Fitting a minibinder to a gene transfer agent family protein

A helical surface rich in nonpolar side chains poses a problem of shape: many groups can be buried against it, but a binder must settle into one arrangement while accommodating the charges nearby. The target here, a gene transfer agent family protein from Rhodovulum, presented such a surface to a 64-residue helical minibinder. All structures were computer models, and the effects on binding were predicted from them rather than measured.

Target sequence: MANPMKGEVDIEACGEQLRLILSFNAIAELEEEAGRTLAEIMTSLKAGSVRTMRLILWAAMRDHRPATTLRQAGAVAEELGPELGPVLGKVIAACGFLAAEDPAPGKPDPAKRSAGTGAASGSDMG

Starting binder sequence: SNSEYIRLLRELRRAVERRVLSSFMRRFFTSMVEYFRERFRRSGGASRRMFRFAEMLLEILESA

The two are predicted to dock like this:
Amino acid sequence: MANPMKGEVDIEACGEQLRLILSFNAIAELEEEAGRTLAEIMTSLKAGSVRTMRLILWAAMRDHRPATTLRQAGAVAEELGPELGPVLGKVIAACGFLAAEDPAPGKPDPAKRSAGTGAASGSDMG
Amino acid sequence: SNSEYIRLLRELRRAVERRVLSSFMRRFFTSMVEYFRERFRRSGGASRRMFRFAEMLLEILESA
């Protein structure tokens, strides 16, 4: 079962069960392929770029399907149809929480209780 | 803080409601706002990265 606290979104498309996630690596690949930062990519998406929609979906598929092509992502997008917006919205919203599992932004080792799963806050006092 | 984050999410929802958006973009941003709200309800808090991400989205929505 997909774990929404880890940023996973499950869909069924093209006769397959797909698990989508914009991991750190997926975001890096997205930015490399687009030649733009994530913020710039979001601006293109707001403008309605179909190319950007497909690219984001492509990146989100790759953690679990590393050989995914842009044409395959396009086929998934077409089958999703009206659901493409909600699906991409969930996947992108979830990627903002992935760093909660990253030990680098705060103290080197969480001496606090077992708050390292991303279900609890990663900030120390907030 | 949690109260600042709640205010930010409220502002984000208002921005989505105020904008003239395509059906795709309205559903896209609505889904994002609902995800943020649900995540906050389940976790009871927001990290600084979540806060900054929501701020980026508000800036994108409010830019021309």

Each candidate was made from the working design, the best binder up to that point, and compared with it. All substitutions were in the binder.

The first candidate combined F24S, F53I and S63R. F24 lay among target L45, M53, L84, G85 and L88, F53 covered target I92, A93, C95 and G96, and the S63 backbone hydrogen-bonded to target K46. What these substitutions did to predicted binding was weaken it greatly. No reliable pose emerged, plausibly because two aromatic anchors had gone at once.

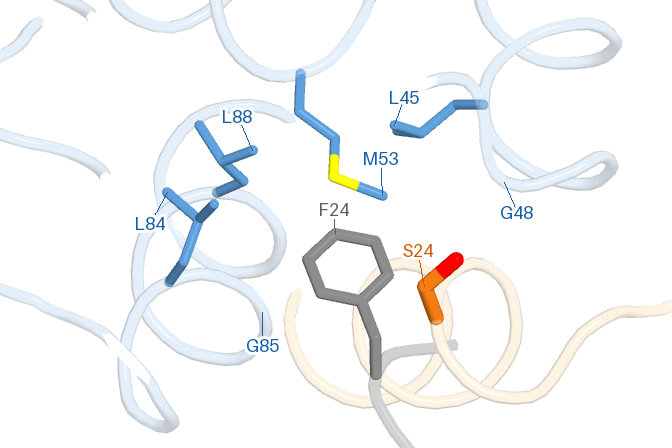
F24S overlaid on the earlier pose near target L45, M53 and L88, with the old side chain gray, the new one orange and target residues blue. In every panel, a dashed line is a polar contact in that particular model; the discussion ignores those that don't recur across predictions.

R49L, L61W and A64D altered an arginine resting on target A99 and two residues that grazed target K46. The expectation from modelling was much weaker binding. The binder could not be placed with confidence, leaving no contacts to explain the loss.

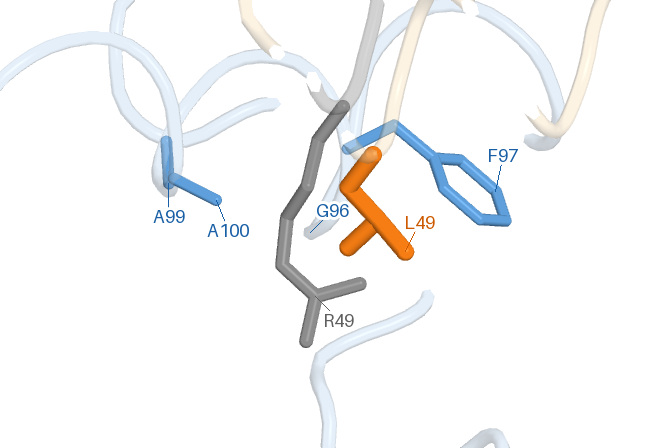
R49L beside target F97, A99 and A100.

Next came M32I, R48Q and E62L. M32 touched target G89, I92 and A93, while the other two had no lasting contact. Predicted binding hardly changed, and the candidate was not kept. I32 gave up target I92 but retained G89 and A93, suggesting that a shorter, branched side chain sufficed.

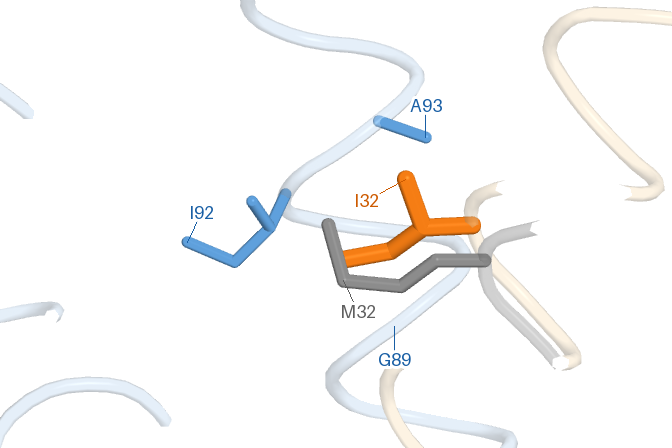
M32I against target G89, I92 and A93.

M25T and F28Y were joined by R48M, away from the interface. M25 leaned on target L45 and K46, and F28 nestled among target M42, L45, G85, L88, G89 and I92. Their computed effect was to weaken binding sharply. The pose became uncertain, perhaps because a tyrosine hydroxyl was hard to accommodate in such nonpolar surroundings.

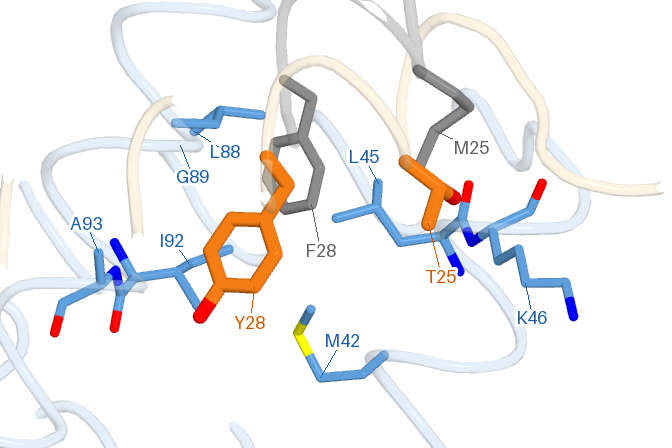
F28Y and M25T overlaid on the earlier pose near target M42, L45, K46 and I92.

F28N replaced the same ring, while M50T replaced a methionine lying on target G96 and F97. The forecast was far weaker binding. No dependable complex formed in the model; a small polar amide was probably a poor replacement for the broad phenyl surface.

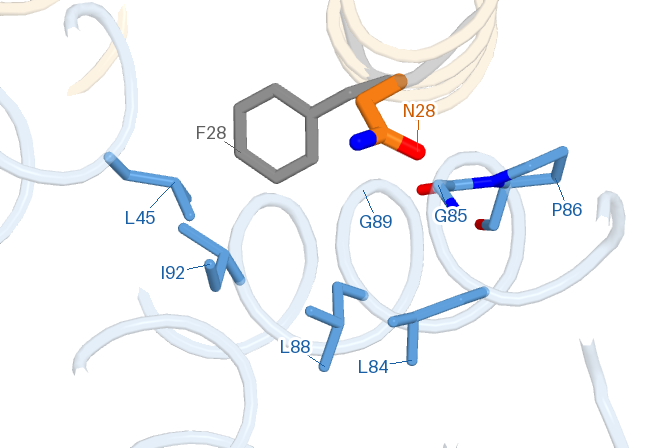
F28N overlaid on the earlier pose among target L45, L88 and I92.

Another candidate paired Y5F with Y35W. Y5 only brushed target F97, whereas Y35 rested on target A93, A94 and F97 and hydrogen-bonded to the backbone of target P4. The pair hurt predicted binding badly. F5 made no stable contact, W35 kept only the two alanines, and the binder shifted, losing further packing on target M42 and F97. The larger indole, lacking the hydroxyl, may have displaced the helix.

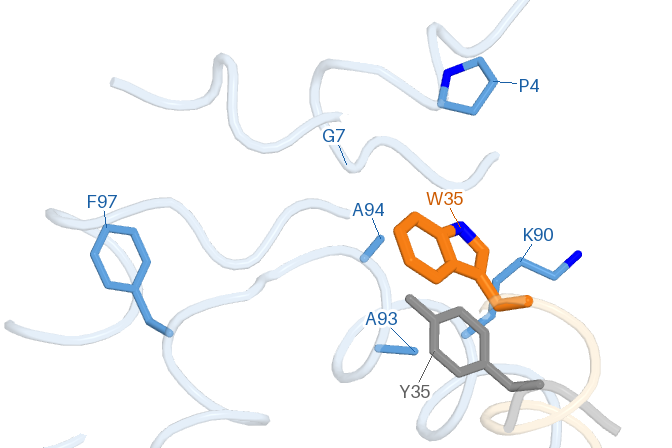
Y35W near target P4, A93, A94 and F97.

M25V and I60Y changed two neighbors of target K46. M25 also touched target L45, while I60 lay on target M42 and bonded to K46 through its backbone. What the pair did to modelled binding was weaken it severely. With no trustworthy pose, crowding by the tyrosine remained only a possible cause.

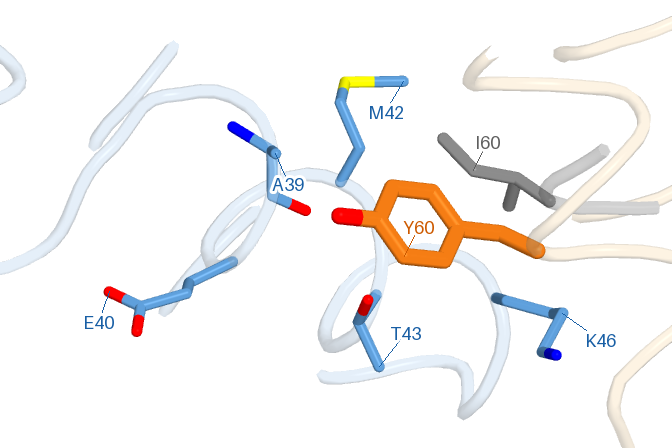
I60Y beside target M42, T43 and K46.

R39E, M56P and A64P came together. R39 contacted target M5 and F97 and hydrogen-bonded to the M5 backbone, M56 touched target A39, and A64 skimmed target K46. Binding was expected to weaken. In a shifted pose, E39 and P56 left the interface, P64 remained marginal, and binder F53 traded target I92 and G96 for L98. Charge reversal or a helix-distorting proline could each have been responsible.

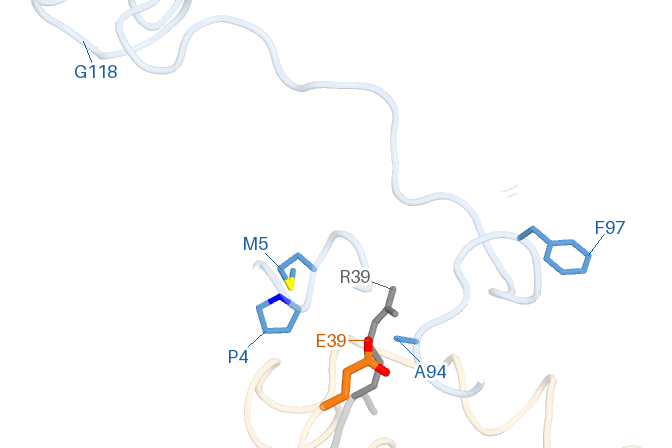
R39E near target P4, M5 and F97.

Then came R10E, S31A and L61V. R10 had no regular partner, S31 sat on target P86 and hydrogen-bonded to its backbone, and L61 grazed target K46. The set helped predicted binding and became the working design. A31 kept the P86 contact without the hydrogen bond, the V61 backbone bonded to target K46, and E10 stayed clear. Alanine's small size and preference for helices may have helped, although its share was not isolated.

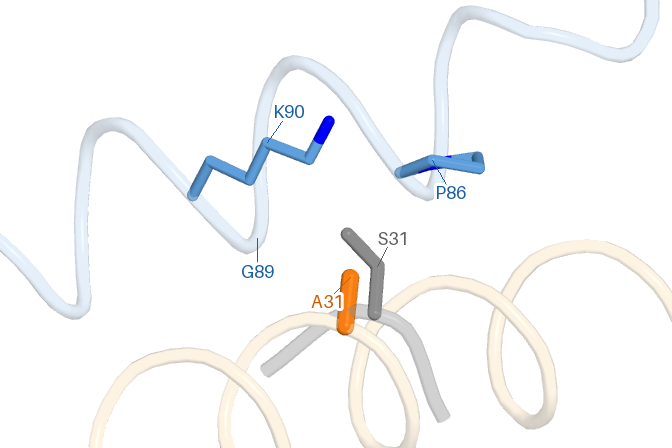
S31A against target P86, G89 and K90.

On this background, F24Y, R27M and R49Q were combined. F24 occupied its nonpolar patch, and R49 just reached target A99. R27 lay on target P86, formed a salt bridge with target E83 and hydrogen-bonded to the backbone of target P82. The predicted effect was a large loss of binding. No convincing pose remained, possibly reflecting both a buried hydroxyl and a missing charge pair.

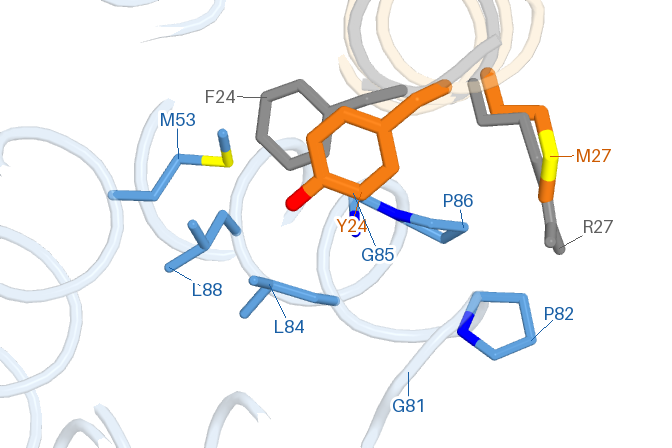
F24Y and R27M near target M53, P82, L84 and P86.

R42Y and R49M replaced arginines that lightly touched target P4 and A99, respectively. The calculation pointed to weaker binding. Y42 settled on target M5 and M49 still skimmed A99, so the contacts did not explain the decline.

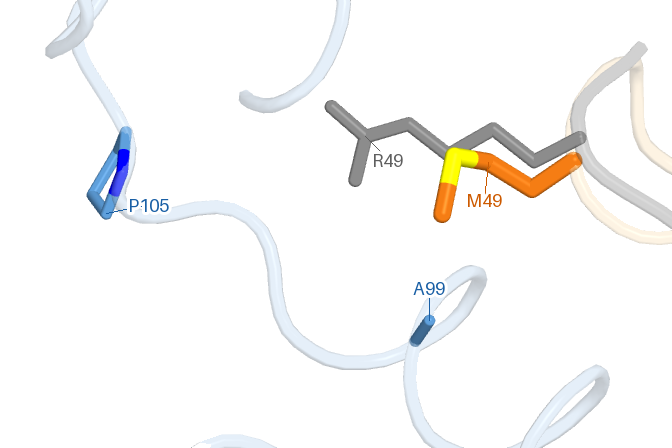
R49M near target A99 and P105.

The next pair was M50V, at the methionine on target G96 and F97, and A64N, at the fringe of target K46. It improved predicted binding, and both substitutions were carried forward. V50 retained F97 and N64 stayed peripheral, while binder R49 gained a hydrogen bond to the target A99 backbone and binder F53 gained packing on target A93. The compact valine may have let its neighbors approach more closely.

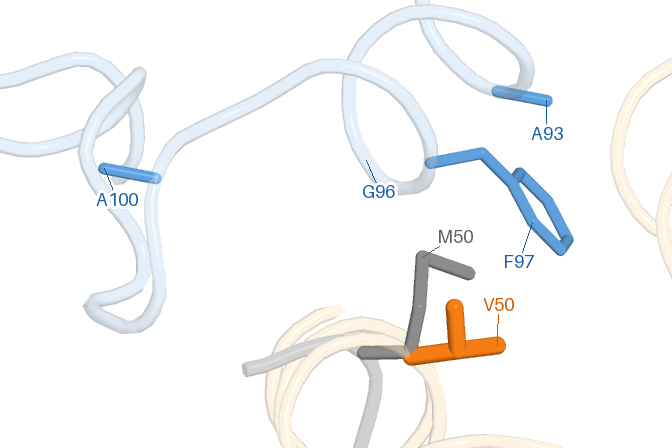
M50V beside target G96 and F97.

R27G, R49Y and V61Y removed the arginine paired with target E83, the arginine on target A99 and A100, and a valine whose backbone bonded to target K46. What they did to computed binding was weaken it greatly. Y49 spread over target L98, A99 and A100 and Y61 kept the backbone bond, but G27 scarcely reached the target. The added packing apparently could not repay the lost polar interactions, and glycine may have loosened the helix.

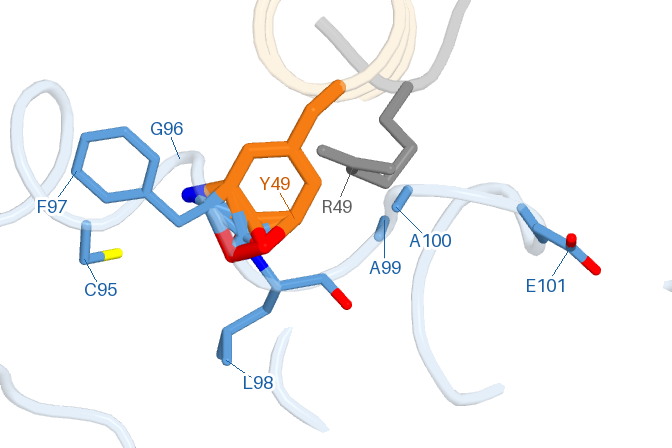
R49Y alongside target L98, A99 and A100.

M25L, F28N and R49E followed. M25 rested on target L45 and K46, F28 filled the nonpolar space between target M42, L45, L88 and I92, and R49 touched target A100 while hydrogen-bonding to the backbone of target A99. Binding was expected to be far weaker. As with the earlier candidate carrying F28N, the model found no secure placement. The repetition suggested that this site needed the ring, although the charge reversal at position 49 could also have contributed.

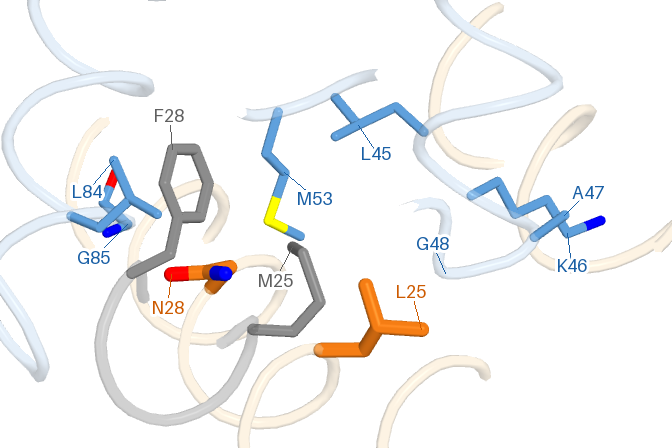
F28N and M25L near target L45, K46, M53 and G85.

R27M again replaced the partner of target P82 and E83, accompanied only by R52N, outside the interface. The pair hurt predicted binding greatly. M27 still touched target P86 but made neither the salt bridge nor the hydrogen bond, and binder F53 lost target A93. Since N52 also lacked contacts, the loss of R27 was the likelier cause.

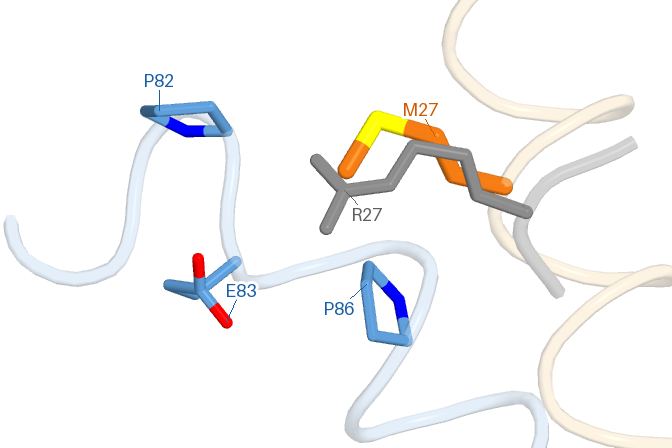
R27M beside target P82, E83 and P86.

F36Y, E38Y and S63D formed another candidate. F36 covered target A93 and F97, E38 brushed target M5, and the S63 backbone bonded to target K46. Modelled binding suffered heavily. Yet Y36 added a hydrogen bond to the A93 backbone, Y38 lay against M5, and D63 kept its bond. The cost may have fallen elsewhere, since binder R49 lost its bond to target A99 and binder F53 its contact with target A93.

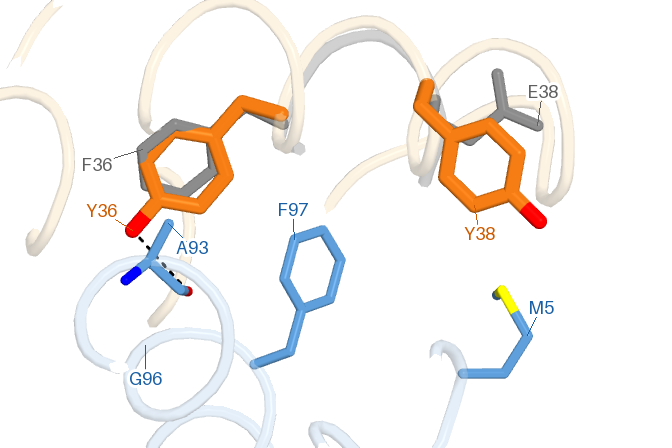
F36Y and E38Y near target M5, A93 and F97.

F28L, R39Y and V61K changed the ring spanning target M42 and I92, an arginine on target F97, and the valine bonded to target K46. Their effect was a steep fall in predicted binding. L28 reached neither M42 nor I92, K61 disengaged, and the pose moved. New contacts, including Y39 on target M5 and a salt bridge from binder E59 to target K46, did not compensate. Leucine was probably too small for the space.

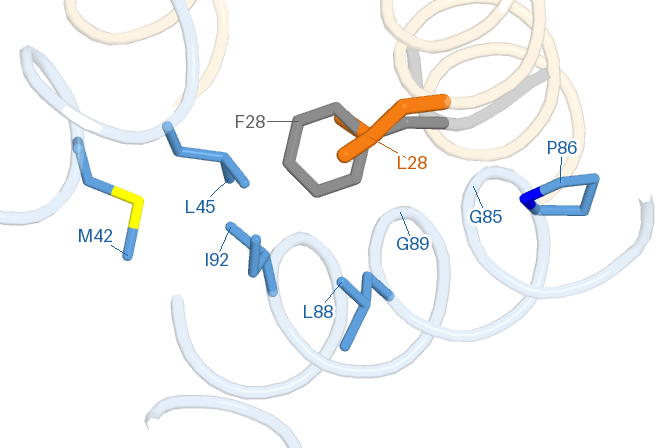
F28L among target M42, L45, L88 and I92.

M25A, M32I and R39K were tried together. M25 lay on target L45 and K46, M32 on target M42, G89, I92 and A93, and R39 on target F97. The expectation was stronger binding, and this became the working design. The new residues themselves touched less: I32 kept G89 and A93, while A25 and K39 only grazed the target. The binder shifted, bringing its L21 and F29 onto target K46 and its A31 onto target G89, while its Y35 and F36 left target F97. The gain may have come from this reseating. M32I had earlier been part of a neutral set, and no single substitution could be credited.

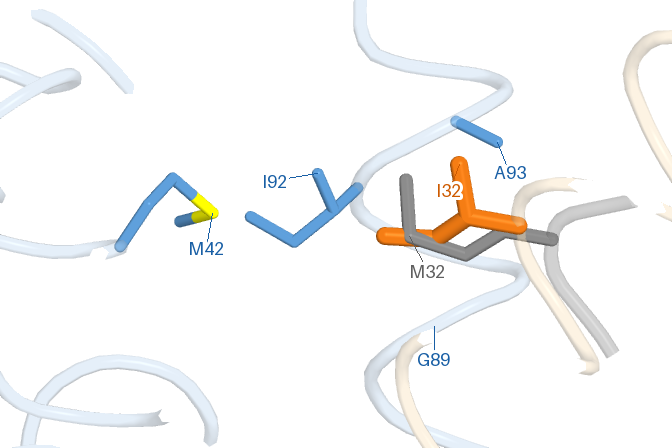
M32I near target M42, G89, I92 and A93.

Next were F36S, S47T and F53W. F36 now rested on target A93 and L98, S47 on target E101, and F53 on target L38, M42, I92 and L98. The set hurt predicted binding. S36 and T47 made only glancing contacts, and in the altered pose binder positions 36, 50 and 53 all lost target L98. Uncovering that leucine was a plausible cause.

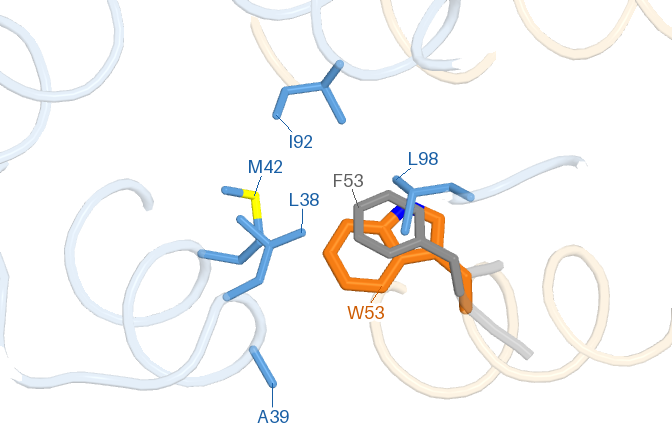
F53W among target L38, M42, I92 and L98.

The best design therefore carried R10E, M25A, S31A, M32I, R39K, M50V, L61V and A64N. It was predicted to bind far better than the starting binder, through a confidently modelled interface.

Final binder sequence: SNSEYIRLLEELRRAVERRVLSSFARRFFTAIVEYFREKFRRSGGASRRVFRFAEMLLEIVESN

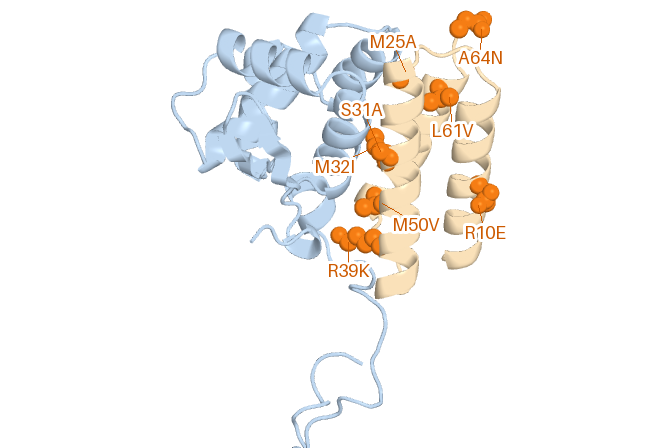
The final complex, with the target pale blue, the binder pale orange and side chains that differ from the start as orange spheres.

The predictions favored a nonpolar center with phenylalanine at binder positions 24 and 28, against target L45, G85 and L88. Binder Y35, F36 and F53 extended this surface over target I92, A93, A94 and L98, and binder I60 covered target M42. At the edges, the models preferred arginine at binder positions 27 and 49, paired in the final complex with target E83 and E101, while the binder's C-terminal backbone hydrogen-bonded to target K46.

Compact residues were favored around these anchors: alanine at 25 and 31, isoleucine at 32, and valine at 50 and 61. Because substitutions always came in groups, these preferences remained inferences. The changes to avoid, by the same predictions, were shrinking, enlarging or hydroxylating the interface rings, removing either edge arginine, and placing proline within a contact helix.